User: How does a binder cover a greasy patch of helices while also satisfying the charged and polar side chains around it? My target is the beta subunit of the bacterial restriction enzyme BgcI.

Target sequence: MPLKWKSFKIGELFEINTPKKKFNANELKFNGKYPYVARGDSNNGIRGYIDEDEAFLNEANTISFGQDTATIFYQISPYFTGDKIKIFTLKKGELDRYKANFLISVMKKAFIGFSWGSSSFNVENLKNVCVLLPILDSNNIDFNYMESFIKAIQKECIKSVVLWQEKQKKAYEKVVKKL

Starting minibinder: QRKLAAELFEELVSILKNGGDLQDVVDALFDYFSSLSSGSSSGAITEEAFEKMDEFINSPEFKELLKQ

Expert: This one lays nonpolar side chains over target Phe102, Phe149 and Ile153, while its Asp27 and Asp31 form salt bridges with target Lys108 and Lys109. All structures and binding changes here are computed, with nothing measured in a lab.

User: Binder Phe9 rests on target Ser160, and Ser42, in the binder's loop, grazes target Ile112. Is the F9V, S42K variant better, worse or a tie?

Expert: Better, by prediction, so both substitutions carry forward. Val9 meets target Glu156, and Lys42 brushes target Lys109 and Ile112. A smaller side chain may let helix 1 settle more comfortably, though either change could be responsible.

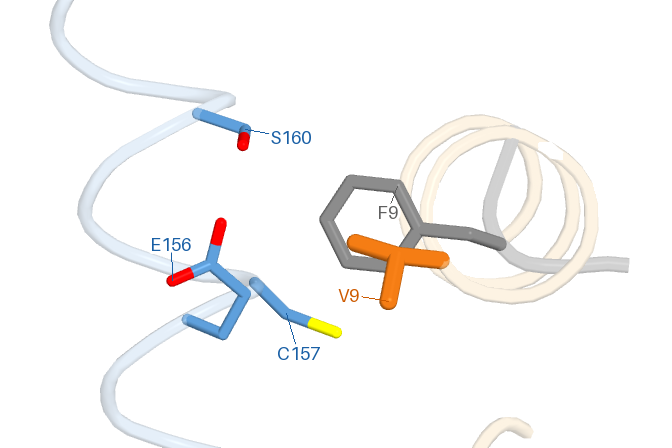
F9V beside target Glu156, Cys157 and Ser160, with the old side chain gray, the new one orange and target residues blue. The close-ups each come from a single predicted structure, whose polar contacts are dashed; some don't hold up in repeat predictions, and the text doesn't count them.

User: Binder Ile45 lies against target Lys109, and binder Phe50 sits among target Trp5, Phe102, Val106 and Leu132. Would binding be better or worse after I45T and F50S?

Expert: Far worse, the prediction suggests, so neither stays. The binder cannot be placed reliably, leaving no contacts to describe. Serine probably leaves the hydrophobic pocket unfilled, although Thr45 may contribute.

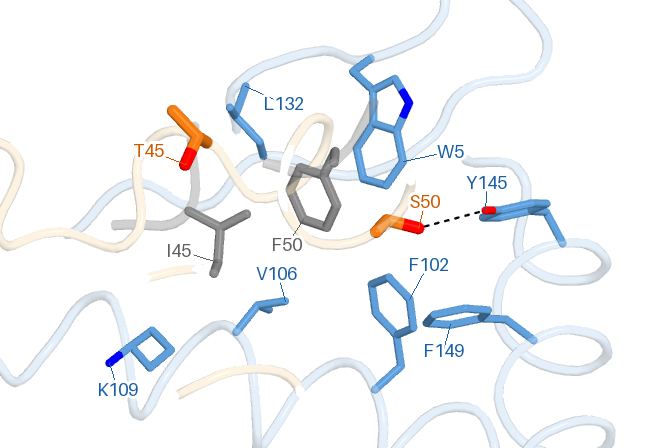
F50S and I45T with target Trp5, Phe102, Val106, Lys109 and Leu132.

User: Binder Lys17 leans on target Trp164, and binder Phe56 just reaches target Ile153. Do K17W and F56Y make a better binder?

Expert: No, a worse one is predicted, and both are dropped. Trp17 contacts target Trp164 and Gln165, while Tyr56 has no stable partner on the target. The contacts don't clearly explain the decline.

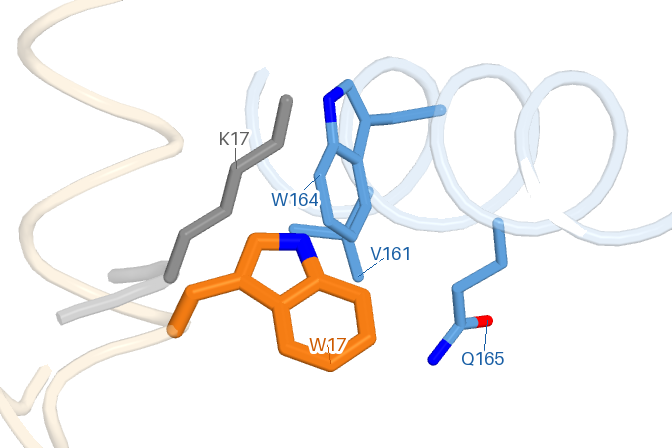
K17W near target Val161, Trp164 and Gln165.

User: Binder Leu22, on helix 2, touches target Asn101, Ile150 and Gln154, and helix 3's Phe50 occupies the pocket by target Trp5. Would L22F with F50Y outcompete the best design so far?

Expert: Yes, as modelled it plausibly would, and both are kept. Phe22 additionally reaches target Ile153. Tyr50 stays against target Trp5, Phe102 and Leu132, and hydrogen-bonds to the Leu132 backbone. The gain may come from wider nonpolar coverage, from a ring that fills the pocket while satisfying a backbone group, or both.

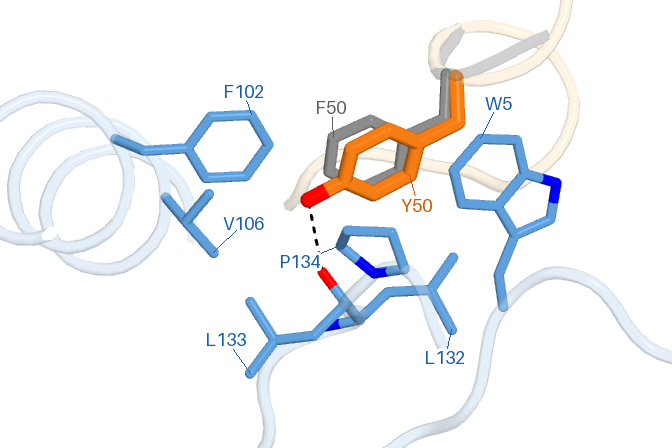
F50Y among target Trp5, Phe102, Val106 and Leu132.

User: On helix 4, binder Leu66 lies along target Lys155 and Glu156, while its neighbour Lys67 has no lasting target contact. Would L66T and K67D make the binder better?

Expert: Probably not; predicted binding looks unchanged, and neither is adopted. Thr66 makes backbone hydrogen bonds with target Glu156 and Lys159, and Asp67 skims that lysine. Polar contacts at this edge may gain little over contacts with water.

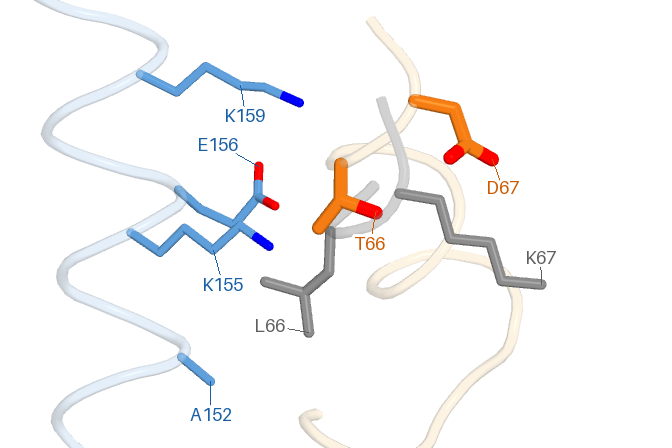
L66T and K67D beside target Lys155, Glu156 and Lys159.

User: Binder Leu12 lightly touches target Ile153 and Cys157, and binder Leu66 still meets target Lys155 and Glu156. True or false: L12I with L66T changes binding very little.

Expert: False; computed binding deteriorates, so the pair is discarded. Ile12 presses on target Cys157 and Ser160, Thr66 contacts target Lys155, and binder Leu29 loses target Phe149. Since L66T is tolerated in the previous variant, suspicion falls on isoleucine, whose branch near the backbone may disturb helix packing.

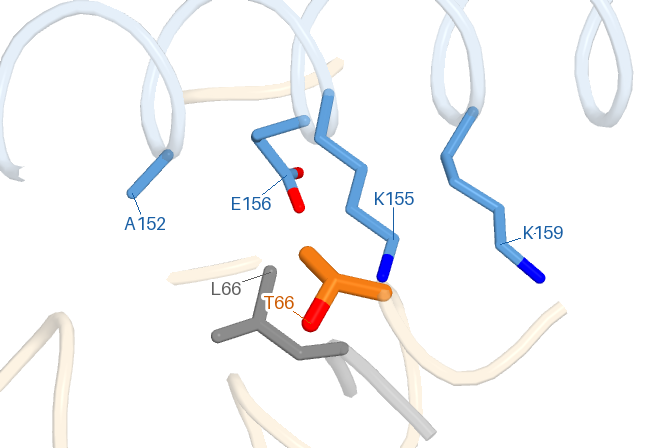
L66T with target Ala152, Lys155, Glu156 and Lys159.

User: Binder Leu16 touches target Val161. How would you tag L16V combined with L66T at the helix 4 edge: better, worse or tie?

Expert: Worse in the prediction, so neither is retained. Val16 still reaches target Val161, and Thr66 hydrogen-bonds to target Glu156. The contacts offer little explanation, though valine is shorter and less suited to a helix than leucine.

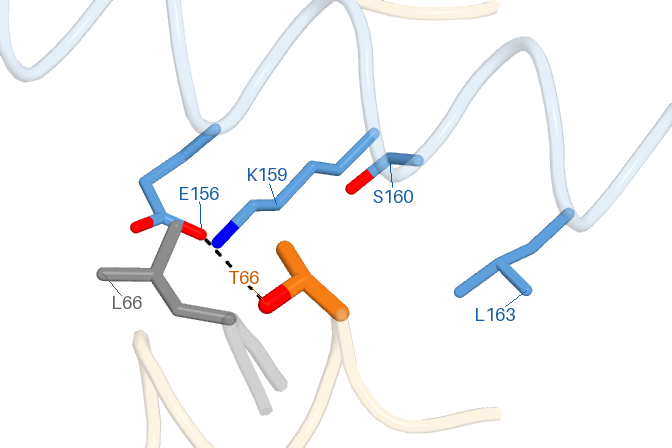
L66T near target Glu156, Lys159 and Ser160, with the old binder laid onto the new pose.

User: In the binder's loop, Gly43 grazes target Lys109 and Ile112, and Ala44 sits on target Ala110. Is binding better or worse after G43A and A44P?

Expert: Better, as computed, and both join the best design so far. Ala43 and Pro44 touch the target only lightly, but binder Ser34 now rests against target Lys109. Both substitutions restrict the backbone, so they may hold the loop in a useful shape.

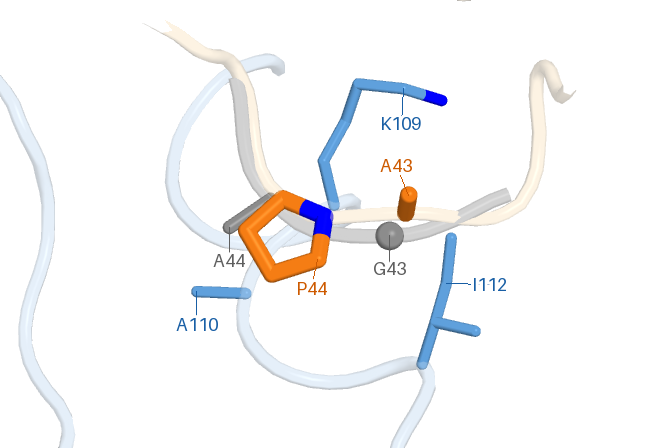
A44P and G43A beside target Lys109, Ala110 and Ile112.

User: Binder Glu47 lies against target Trp5, and binder Leu12 skims target Ile153 and Cys157. Does L12I with E47P improve the binder?

Expert: No, it is predicted to be much worse and is set aside. Pro47 contacts target Leu132 and Ile12 meets target Cys157, while binder Val9, Val13 and Ser34 lose contacts. Ile12 may again be shifting helix 1, though proline's share is unresolved.

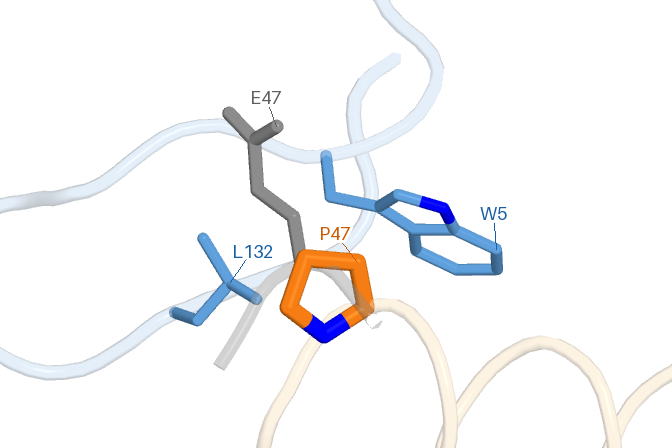
E47P with target Trp5 and Leu132.

User: Binder Glu7 has no consistent target contact, while binder Val13 covers target Cys157 and Ser160. Would the E7Q, V13D variant outcompete the best design so far?

Expert: No, it is expected to lose by a wide margin, so it is dropped. Gln7 stays off the target. Asp13 hydrogen-bonds to target Ser160 but gives up valine's packing. Partly burying a carboxylate probably costs more than that bond repays.

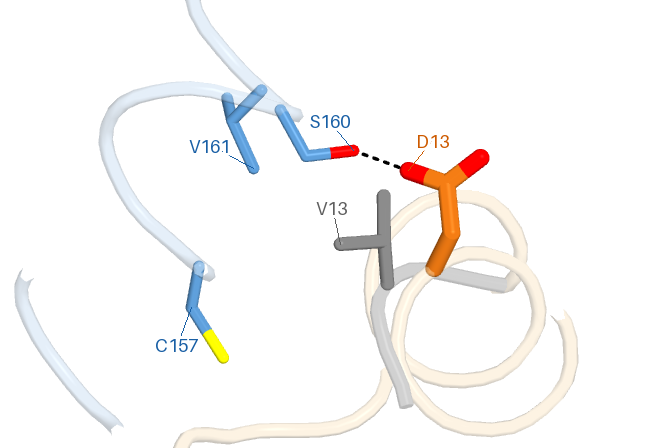
V13D beside target Cys157, Ser160 and Val161.

User: Would E47P with L66T make the binder better, replacing its contacts with target Trp5, Lys155 and Glu156?

Expert: Probably not; modelled binding is about the same, and neither is kept. Pro47 lies against target Trp5 and Leu132, while Thr66 only brushes target Glu156 and Lys159. Proline seems tolerable near the start of helix 3, which points to L12I in the earlier pairing.

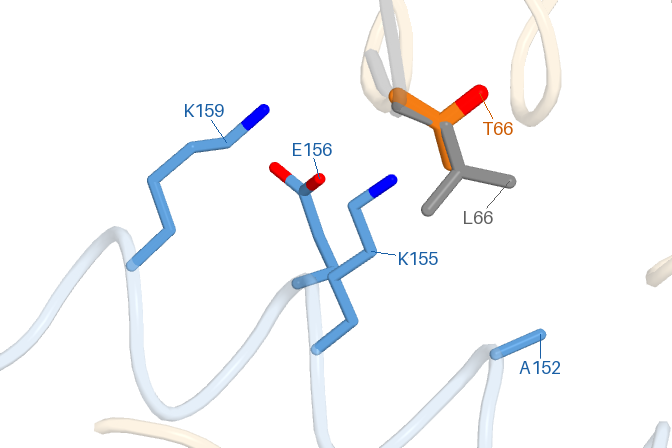
L66T near target Ala152, Lys155, Glu156 and Lys159.

User: Binder Ile45 now grazes target Val106, Lys109 and Leu132, and binder Leu12 remains near target Ile153 and Cys157. True or false: L12I with I45V hardly alters binding.

Expert: False; predicted binding falls sharply, and the variant is discarded. Val45 rests on target Lys109 and Ile12 just reaches target Cys157. Binder Val9 and Val13 lose their packing against the target, again suggesting a displaced helix 1.

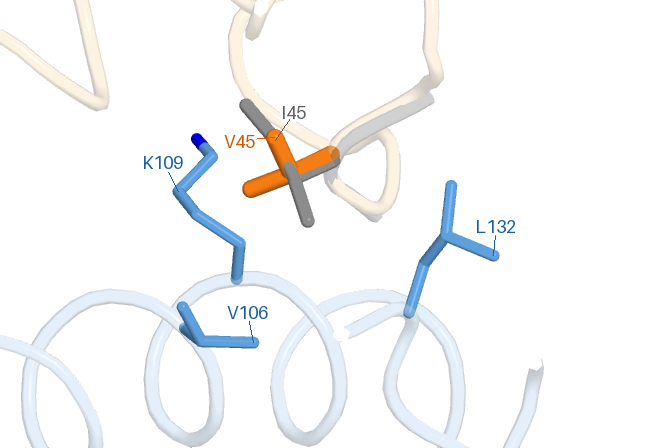
I45V with target Val106, Lys109 and Leu132.

User: Take that same L12I, beside target Cys157, with K67D, where the binder's lysine has no regular target partner. Better, worse or tie?

Expert: Far worse by prediction, so neither carries forward. Ile12 skims target Cys157, Asp67 skims target Leu163 and Lys167, and binder Val9 and Val13 lose the same contacts. Every variant containing L12I fares worse, which implicates it, although it never appears alone.

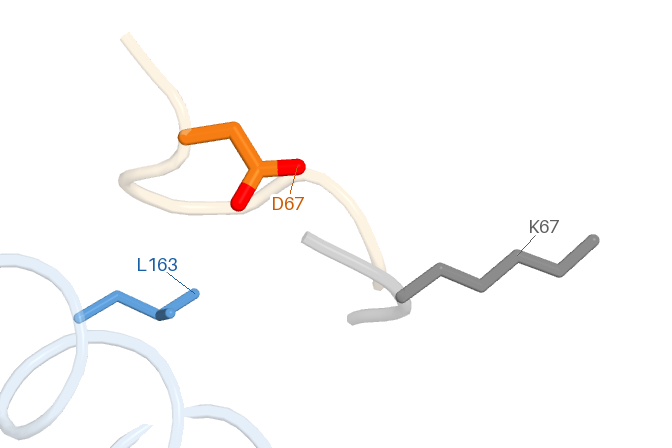
K67D near target Leu163, with the old binder laid onto the new pose.

User: Binder Ile15 makes no firm target contact, while binder Leu29 lies across target Phe149 and Ile153. Would binding be better or worse after I15T and L29A?

Expert: Much worse, according to the prediction, and both are rejected. Thr15 stays clear of the target, and Ala29 retains only target Ile153. Binder Phe30 and Phe33 meet target Phe149, while binder Val13 and Leu16 lose contacts. Removing nonpolar bulk may rearrange both the interface and the binder's own core.

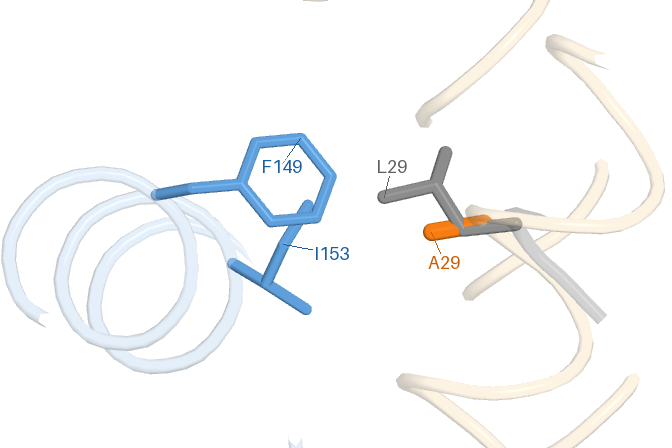
L29A beside target Phe149 and Ile153.

User: Binder Ser41 has a backbone hydrogen bond with target Lys109, and binder Val13 sits on target Cys157 and Ser160. Do V13D and S41P make a better binder?

Expert: No, a far worse one as modelled, so neither stays. Pro41 preserves the backbone bond, Asp13 again trades packing for a hydrogen bond to target Ser160, and helices 3 and 4 lose some contacts. Aspartate is the likelier cause, given the similar result alongside E7Q.

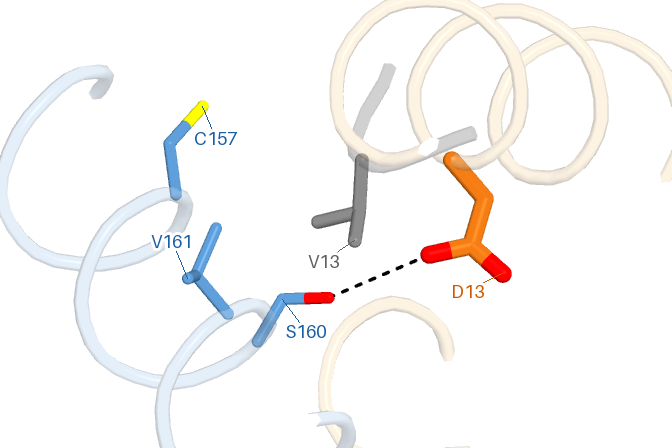
V13D with target Cys157, Ser160 and Val161.

User: With binder Glu47 on target Trp5 and binder Leu66 on target Lys155 and Glu156, would E47N plus L66R outcompete the best design so far?

Expert: Plausibly not; they look evenly matched in the prediction, so the design stands. Asn47 keeps target Trp5, and Arg66 touches target Glu156 and makes a backbone hydrogen bond with target Lys159. Binder Asp54 loses target Leu3. Both substituted positions seem permissive.

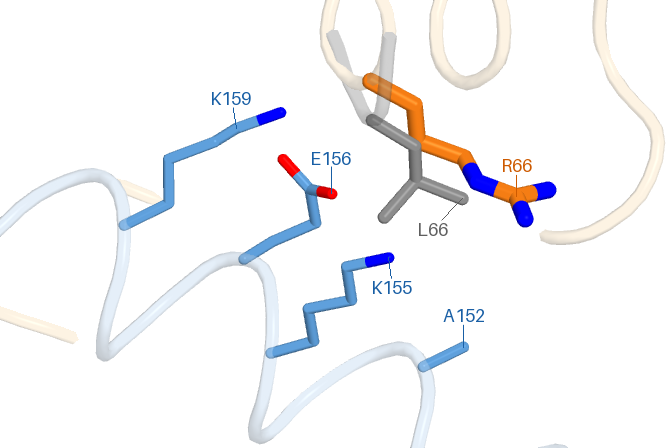
L66R near target Ala152, Lys155, Glu156 and Lys159.

User: Binder Glu51 also leans on target Trp5. Would E51N help, together with L66V beside target Lys155 and Glu156?

Expert: Probably not; computed binding is similar, and neither is adopted. Asn51 hydrogen-bonds to target Trp5, and Val66 has a backbone hydrogen bond with target Lys159. These bonds may simply offset the packing they replace.

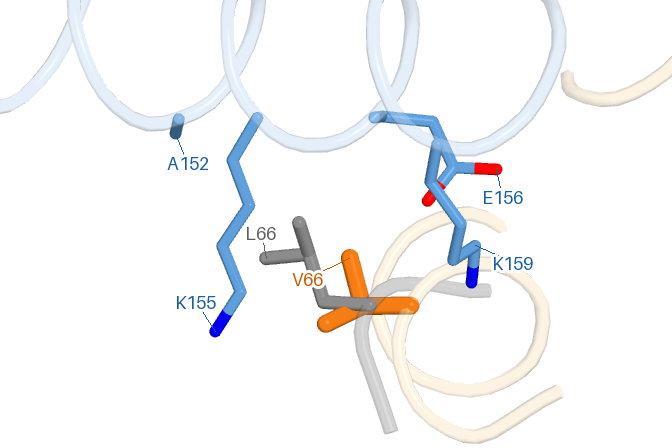
L66V beside target Ala152, Lys155, Glu156 and Lys159.

User: Binder Phe62 covers target Ala152, Ile153 and Glu156, and binder Leu29 spans target Phe149 and Ile153. True or false: L29I with F62K changes binding very little.

Expert: False; predicted binding deteriorates greatly, and both are dropped. Lys62 forms a salt bridge with target Glu156 but leaves Ala152 and Ile153, Ile29 loses target Phe149, and helix 1's contacts shift. The charge pair probably cannot replace the lost nonpolar coverage, though the substitutions' effects can't be separated.

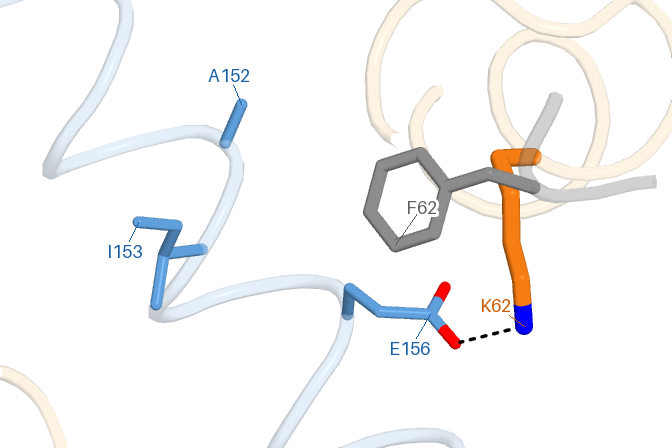
F62K with target Ala152, Ile153 and Glu156.

User: Which design comes out best overall?

Expert: The one carrying F9V, S42K, L22F, F50Y, G43A and A44P. It is predicted to bind far better than the start, with a confidently modelled interface.

Final sequence: QRKLAAELVEELVSILKNGGDFQDVVDALFDYFSSLSSGSSKAPITEEAYEKMDEFINSPEFKELLKQ

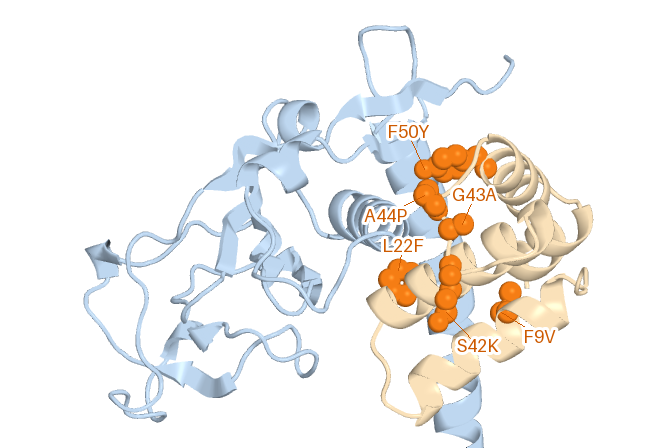
The final complex, with the target pale blue, the binder pale orange and side chains that differ from the start as orange spheres.

User: What does this target want from a binder?

Expert: The predictions favor broad nonpolar coverage. Binder Phe22, Val26, Leu29, Met53, Ile57 and Phe62 line the target helix bearing Phe149, Ile150 and Ile153, while binder Phe30 covers target Phe102 and Val106. The pocket by target Trp5 appears to want an aromatic ring at binder position 50, where tyrosine can also bond to the target backbone. Binder Gln23, Asp27 and Asp31 supply polar partners for target Asn101, Ser105, Lys108 and Lys109, though no variant tests them.

On the binder, the predictions also favor Val9, Leu12, Val13 and Leu16 along helix 1, and a presumably stiffer loop with Ala43 and Pro44, with the caveat that substitutions always come in pairs. Positions 47, 51 and 66 appear to accept changes without benefit. The things to avoid are isoleucine at 12, aspartate at 13, and small or charged replacements for the large side chains at 29, 50 and 62, even when a new hydrogen bond or salt bridge is on offer.